Biochemist: The target is a transporter from Flavobacteriaceae, possibly just one domain of it.

Target sequence: MKRDITDAKDNFENRLKVFQLREQNVITATNNYNGSNERYKLGQITSVKLRQAQLNLLNAKTSKNLAKYNAKLAESQLLQLIGQLLHT

Starting minibinder: SVISELIEDLSLVQDIFSSSGPSPFELSEIAKQIKVLLKFALIETKNDKKIQKLLKKLQKIADDASDDEDDEQEFFNKFKKVFPELAEVPANQ

Structural biologist: Every structure and binding effect here is computed, not measured.

Biochemist: What affinity change is expected from the binder substitutions I16->H, Q33->Y and E44->D?

Structural biologist: A large decrease. Originally, I16 in helix 1 rests against target Q54. In helix 2, Q33 hydrogen-bonds to target N59 and T62, while E44 only grazes target K72. The variant has no reliable docked structure, so the cause is unclear, though tyrosine may be too bulky for the glutamine's place.

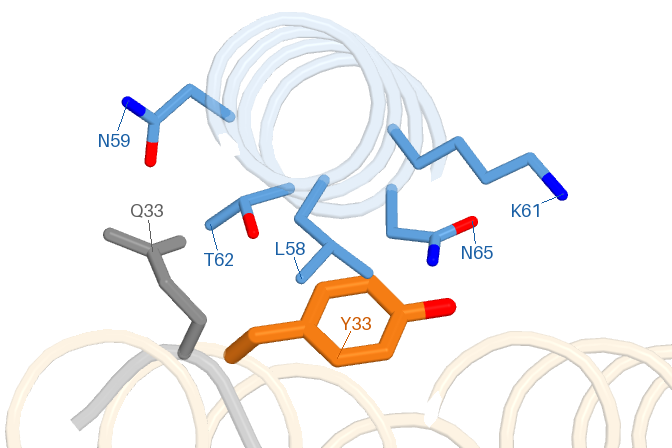
Q33->Y near target L58, N59 and T62, with the old side chain gray, the new one orange and target residues blue. In every panel, a dashed line is a polar contact in that particular model; only those that persist from model to model count as bonds in the text.

Biochemist: Is binding gained or reduced with D9->E, E26->R and Q33->N?

Structural biologist: Reduced, in the prediction. N33 keeps the glutamine's hydrogen bonds, but E9 trades a salt bridge with target K61 for hydrogen bonds to target T62. R26 loses both the salt bridge to target R51 and the packing on target L55. Like charges may repel there, although all three changes could contribute.

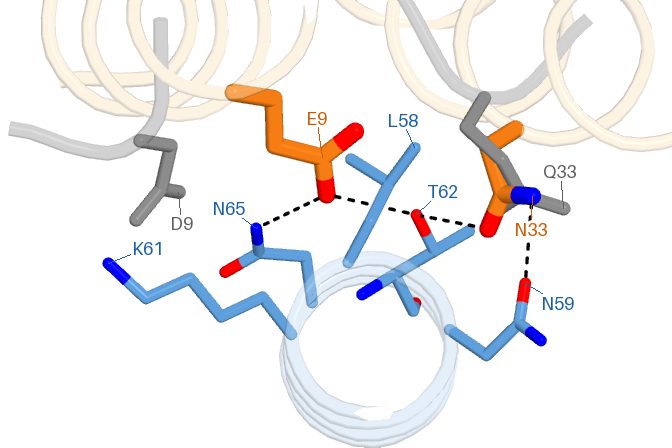
Q33->N and D9->E with target N59, K61, T62 and N65.

Biochemist: Does F40->V do anything to binding?

Structural biologist: Yes, it's predicted to strengthen it. In helix 2, F40 lies across target N65, L66 and Y69. Valine touches only Y69, but binder V36 now reaches target L66, and binder E44 reaches Y69. I infer that the smaller side chain lets its neighbors settle in. This becomes the current lead.

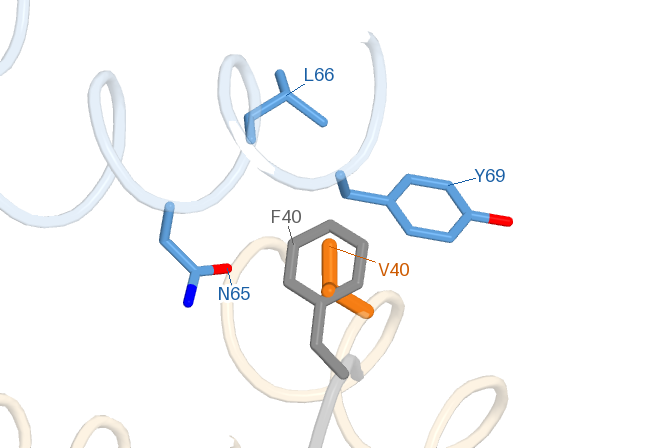
F40->V beside target N65, L66 and Y69.

Biochemist: Would D9->E, D15->F and L37->F hurt how the binder sticks?

Structural biologist: Yes, they're predicted to hurt badly, and no dependable binding arrangement emerges. In the current lead, D9 pairs with target K61, D15 brushes target Q54, and L37 sits against target T62 and N65. A ring at 37 might crowd the helices, but that's conjecture.

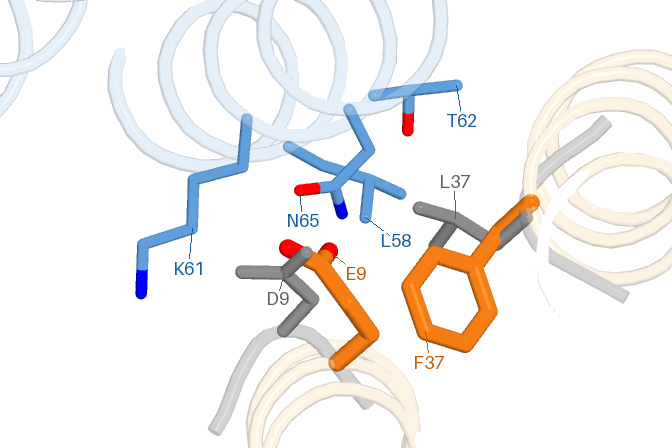
D9->E and L37->F near target K61, T62 and N65.

Biochemist: Is binding worse or better with L12->I, P22->D and V36->K?

Structural biologist: Modelled as worse. I12 keeps leucine's contacts with target L57 and L58 and adds K61. K36 loses target L66, a greasy partner better suited to valine. In the loop, D22 loses proline's slight touch on target R51, and binder G21 and E26 let go of that arginine too. Either loss could matter.

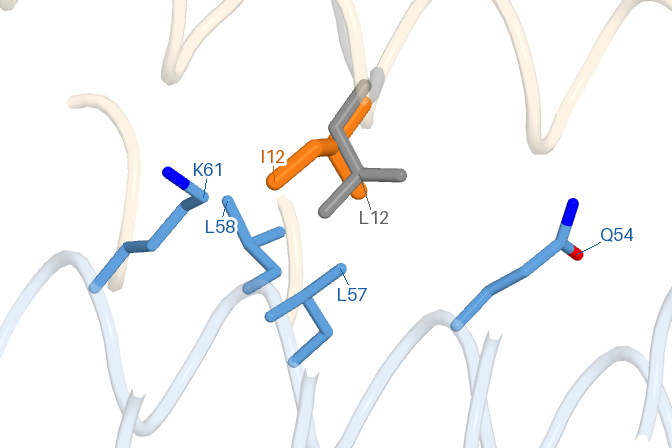
L12->I with target L57, L58 and K61.

Biochemist: What's the expected affinity change for D9->I, Q33->N and A91->K?

Structural biologist: An increase, and all three enter the current lead. I9 gives up the salt bridge to target K61 but still lies against it, plausibly along the lysine's hydrocarbon stem, while binder E8 takes over the charge pairing. N33 keeps the hydrogen bonds to target N59 and T62. Position 91 stays off the interface. No single substitution can take the credit.

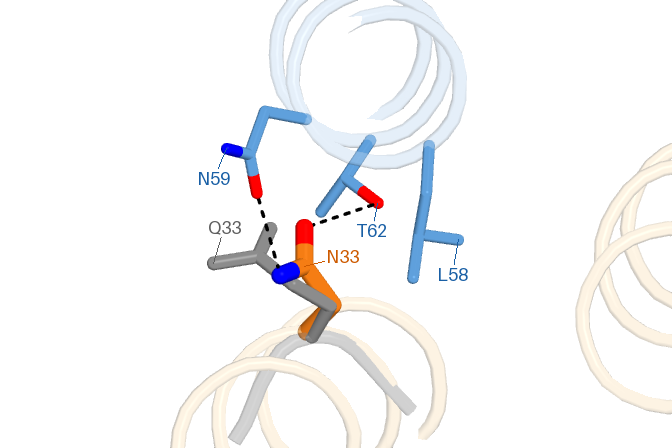
Q33->N beside target L58, N59 and T62.

Biochemist: Do we gain or lose binding with F17->L, S20->P and K46->P?

Structural biologist: The prediction is a heavy loss. Positions 17 and 46 have no lasting target contact before or after. P20 in the loop still hydrogen-bonds to target R51, now through backbone, though binder E26 stops packing against that residue. These small shifts don't explain the drop; a proline might be straining the binder's own fold.

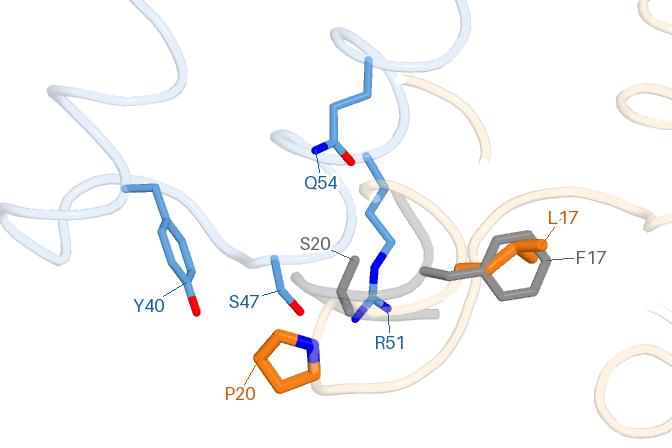
S20->P and F17->L near target R51 and Q54.

Biochemist: Do E5->D, L12->Q and E26->V affect binding at all?

Structural biologist: Yes, predicted binding weakens sharply. D5 keeps the salt bridge to target K68. However, Q12 only skims the surface where leucine nestled against target L57 and L58, and uncharged V26 loses the salt bridge to target R51 and the contact with L55. Binder V13 and I30 also lose packing, so the hydrophobic center seems to loosen.

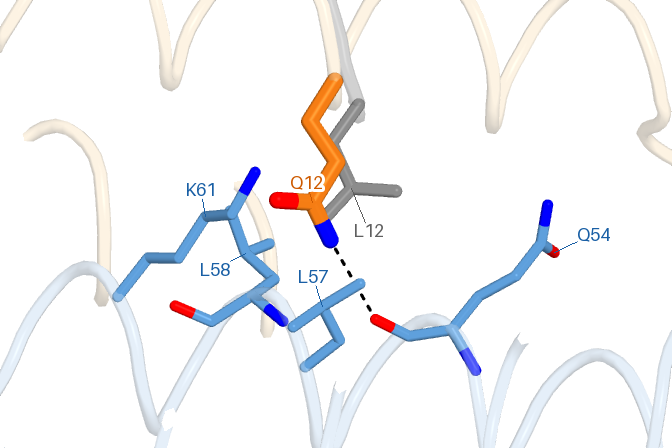
L12->Q with target Q54, L57, L58 and K61.

Biochemist: Would L12->F, V36->I and I43->V hurt?

Structural biologist: No, they should help, according to the prediction. F12 retains target L57 and L58 and extends to target Y33, Q54 and K61. I36 still touches target T62 and L66, and V43 still touches target Y69. The ring's broader coverage is a plausible reason, though it isn't isolated, and binder E8 loses its salt bridge. All three join the current lead.

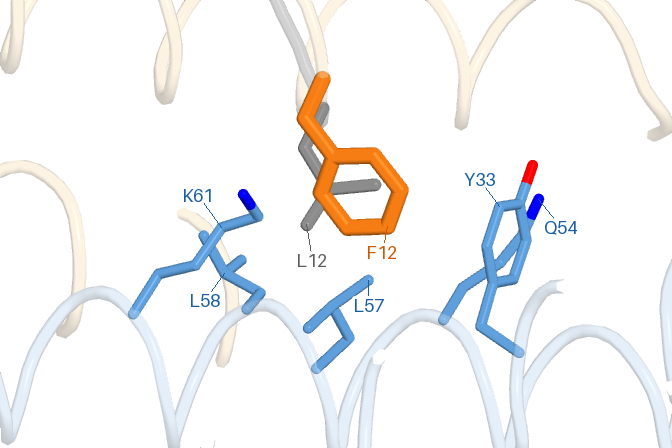
L12->F among target Y33, Q54, L57, L58 and K61.

Biochemist: Worse or better with F12->Q, I36->T and V40->I?

Structural biologist: Computed binding is far worse. Of the ring's partners, Q12 keeps only target L57. The smaller, more polar T36 loses target L66, although I40 picks it up. Binder E5 also switches from target K68 to K64, hinting that helix 1 sits differently.

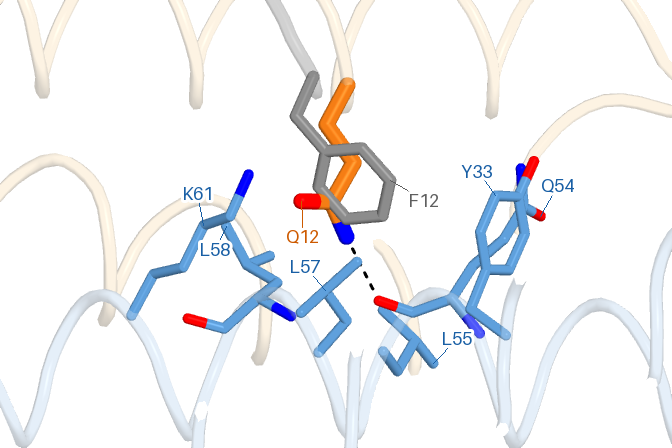
F12->Q near target Y33, Q54, L57, L58 and K61.

Biochemist: What should I16->T, E29->D and L37->V do to affinity?

Structural biologist: A large decrease is expected. I16 lies against target R51 and Q54; threonine keeps Q54 but swaps the R51 packing for a backbone hydrogen bond. Position 29 moves from grazing target N59 to touching L55, and V37 keeps target T62 and N65. Shorter side chains may fill the interface less well, but the contacts hardly account for so large a loss.

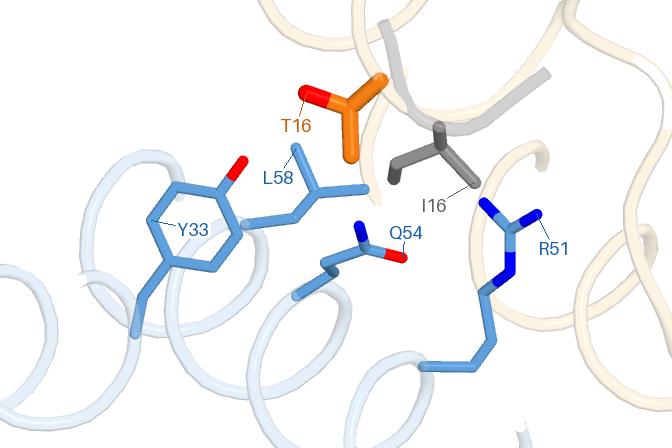
I16->T beside target R51 and Q54.

Biochemist: Is binding gained or reduced with E5->D alone?

Structural biologist: Neither; it's predicted to be about the same. Either acid in helix 1 reaches target K68, so length seems unimportant here. That makes positions 12 and 26 the likelier culprits in the earlier variant containing D5. The current lead keeps E5.

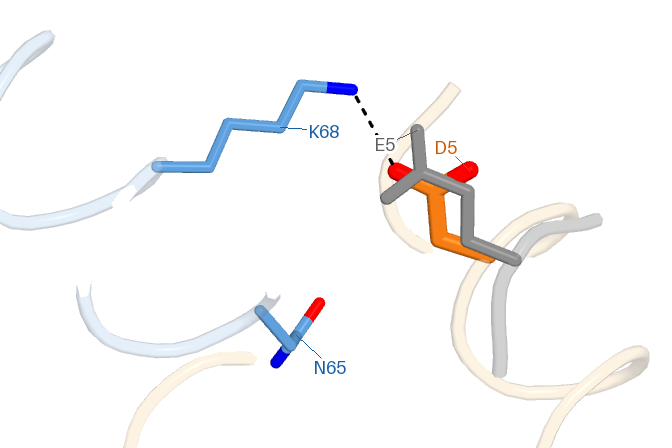
E5->D with target N65 and K68.

Biochemist: Do D15->E, G21->Y and E44->L do anything?

Structural biologist: Not really, the prediction is neutral. E15 gains a hydrogen bond to target Y33, while Y21, like glycine, scarcely reaches target R51. L44 stays against target Y69 but forfeits the salt bridge to K72. These peripheral changes may be minor or may cancel, and none is kept.

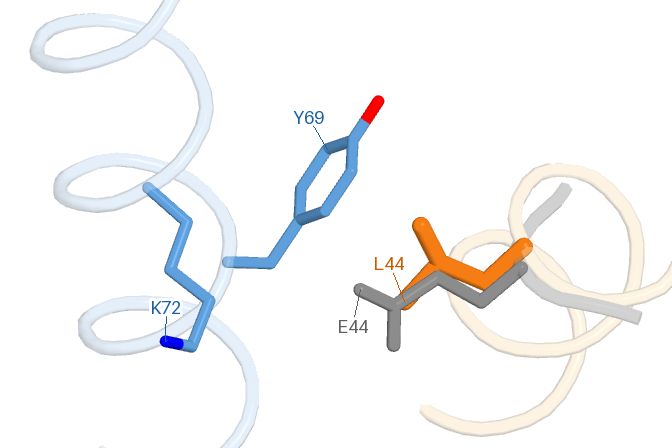
E44->L beside target Y69 and K72.

Biochemist: Would S19->W hurt binding?

Structural biologist: No, the model suggests no real effect. The loop serine only brushes target R51, whereas tryptophan spreads over target Y40, S47, L50, R51 and Q54. Binder I16 loses R51, perhaps offsetting that. Covering more surface doesn't guarantee a gain, and S19 stays.

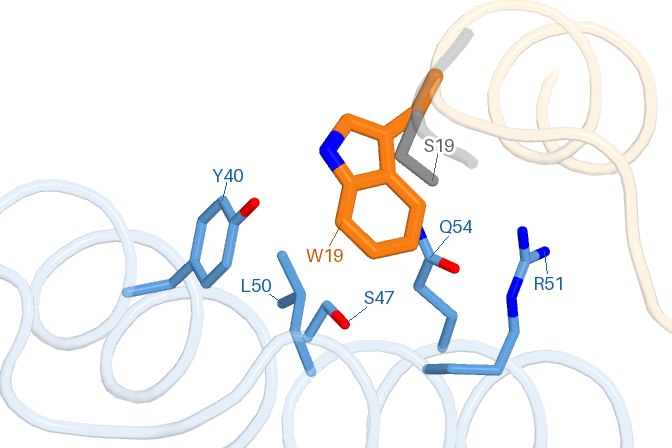
S19->W with target Y40, S47, L50, R51 and Q54.

Biochemist: Is binding worse or better with F12->E, F17->L and V43->A?

Structural biologist: Neither; predicted binding is roughly unchanged, so the current lead stands. E12 abandons the ring's contacts except target K61, where it forms a salt bridge that may compensate. Uncharged glutamine couldn't do that. L17 remains off the interface, and A43 still reaches target Y69.

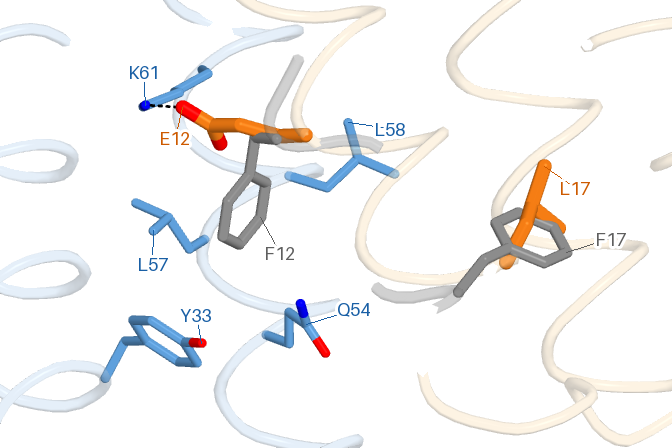
F12->E and F17->L near target Y33, L57, L58 and K61.

Biochemist: What affinity change is expected for S20->P by itself?

Structural biologist: None to speak of, and it isn't adopted. The backbone hydrogen bond to target R51 survives. Binder E26 loses its salt bridge to R51, while binder S19 gains hydrogen bonds to R51 and target Q54. With F17->L also tolerated, suspicion for the earlier proline variant falls on K46->P, although the lead has changed since.

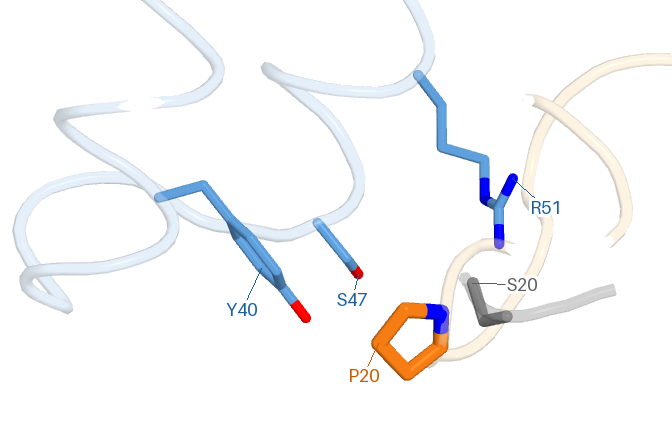
S20->P near target Y40, S47 and R51.

Biochemist: Is binding gained or reduced with D15->A, G21->A and V40->T?

Structural biologist: Neither, by the prediction. Position 15 still has no steady partner, and 21 still only grazes target R51. T40, similar in shape to valine, keeps target Y69 and adds a hydrogen bond to target N65. That bond may merely replace one with water. The current lead stays.

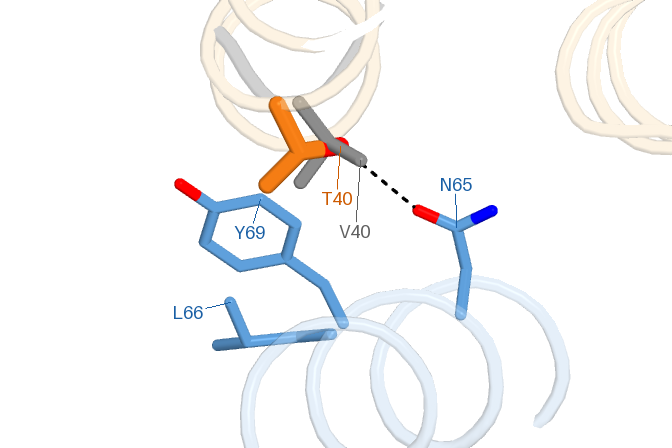
V40->T beside target N65, L66 and Y69.

Biochemist: Does F12->M do anything to binding?

Structural biologist: Yes, it greatly weakens predicted binding. Methionine keeps target L57 and L58 but loses target Y33, Q54 and K61. Binder V13 comes off L58, and binder E5 again moves from target K68 to K64. Being hydrophobic apparently isn't enough: flexible methionine offers neither the ring's coverage nor glutamate's charge.

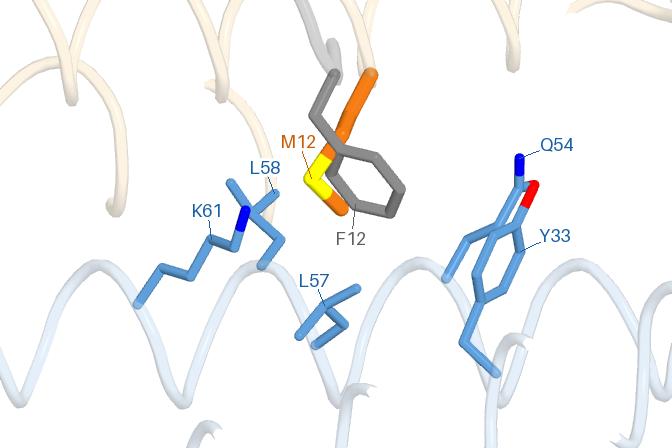
F12->M with target Y33, Q54, L57, L58 and K61.

Biochemist: Which design comes out best overall?

Structural biologist: The one carrying D9->I, L12->F, Q33->N, V36->I, F40->V, I43->V and A91->K. Its predicted binding is far better than the start's, with a confidently modelled interface.

Final sequence: SVISELIEILSFVQDIFSSSGPSPFELSEIAKNIKILLKVALVETKNDKKIQKLLKKLQKIADDASDDEDDEQEFFNKFKKVFPELAEVPKNQ

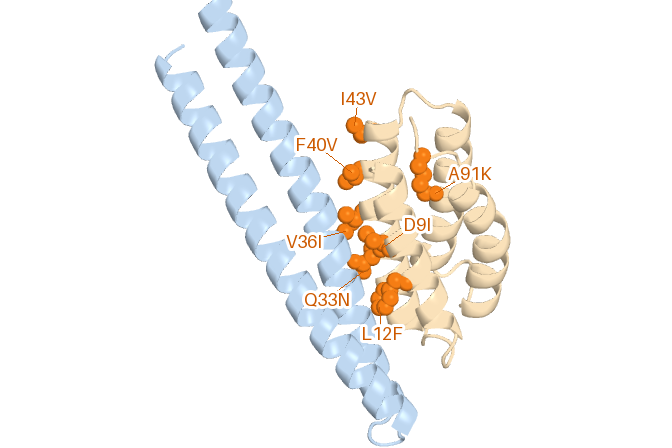
The whole final complex, with the target pale blue, the binder pale orange and side chains that differ from the start as orange spheres.

Biochemist: So what does this target want from a binder?

Structural biologist: The predictions favor two helices covering the target's L55, L57 and L58 with hydrophobic side chains, here binder F12, V13 and I30, flanked by I9 and I16. Position 12 is especially sensitive: phenylalanine is favored, glutamate is tolerated in one combination, and methionine and probably glutamine are best avoided.

Along helix 2, they favor an amide at 33 for target N59 and T62, aliphatic residues at 36 and 37 against target T62, N65 and L66, and compact side chains at 40 and 43 beside target Y69. Acids at binder 5 and 26 complement target K68 and R51, though individual salt bridges can be traded away.

Phenylalanine at 40 is disfavored. On weaker evidence from combined substitutions, so are rings at 33 and 37, positive charge at 26 and 36, polar replacements at 16, and proline at 46. Extra contacts around the rim bring no predicted gain.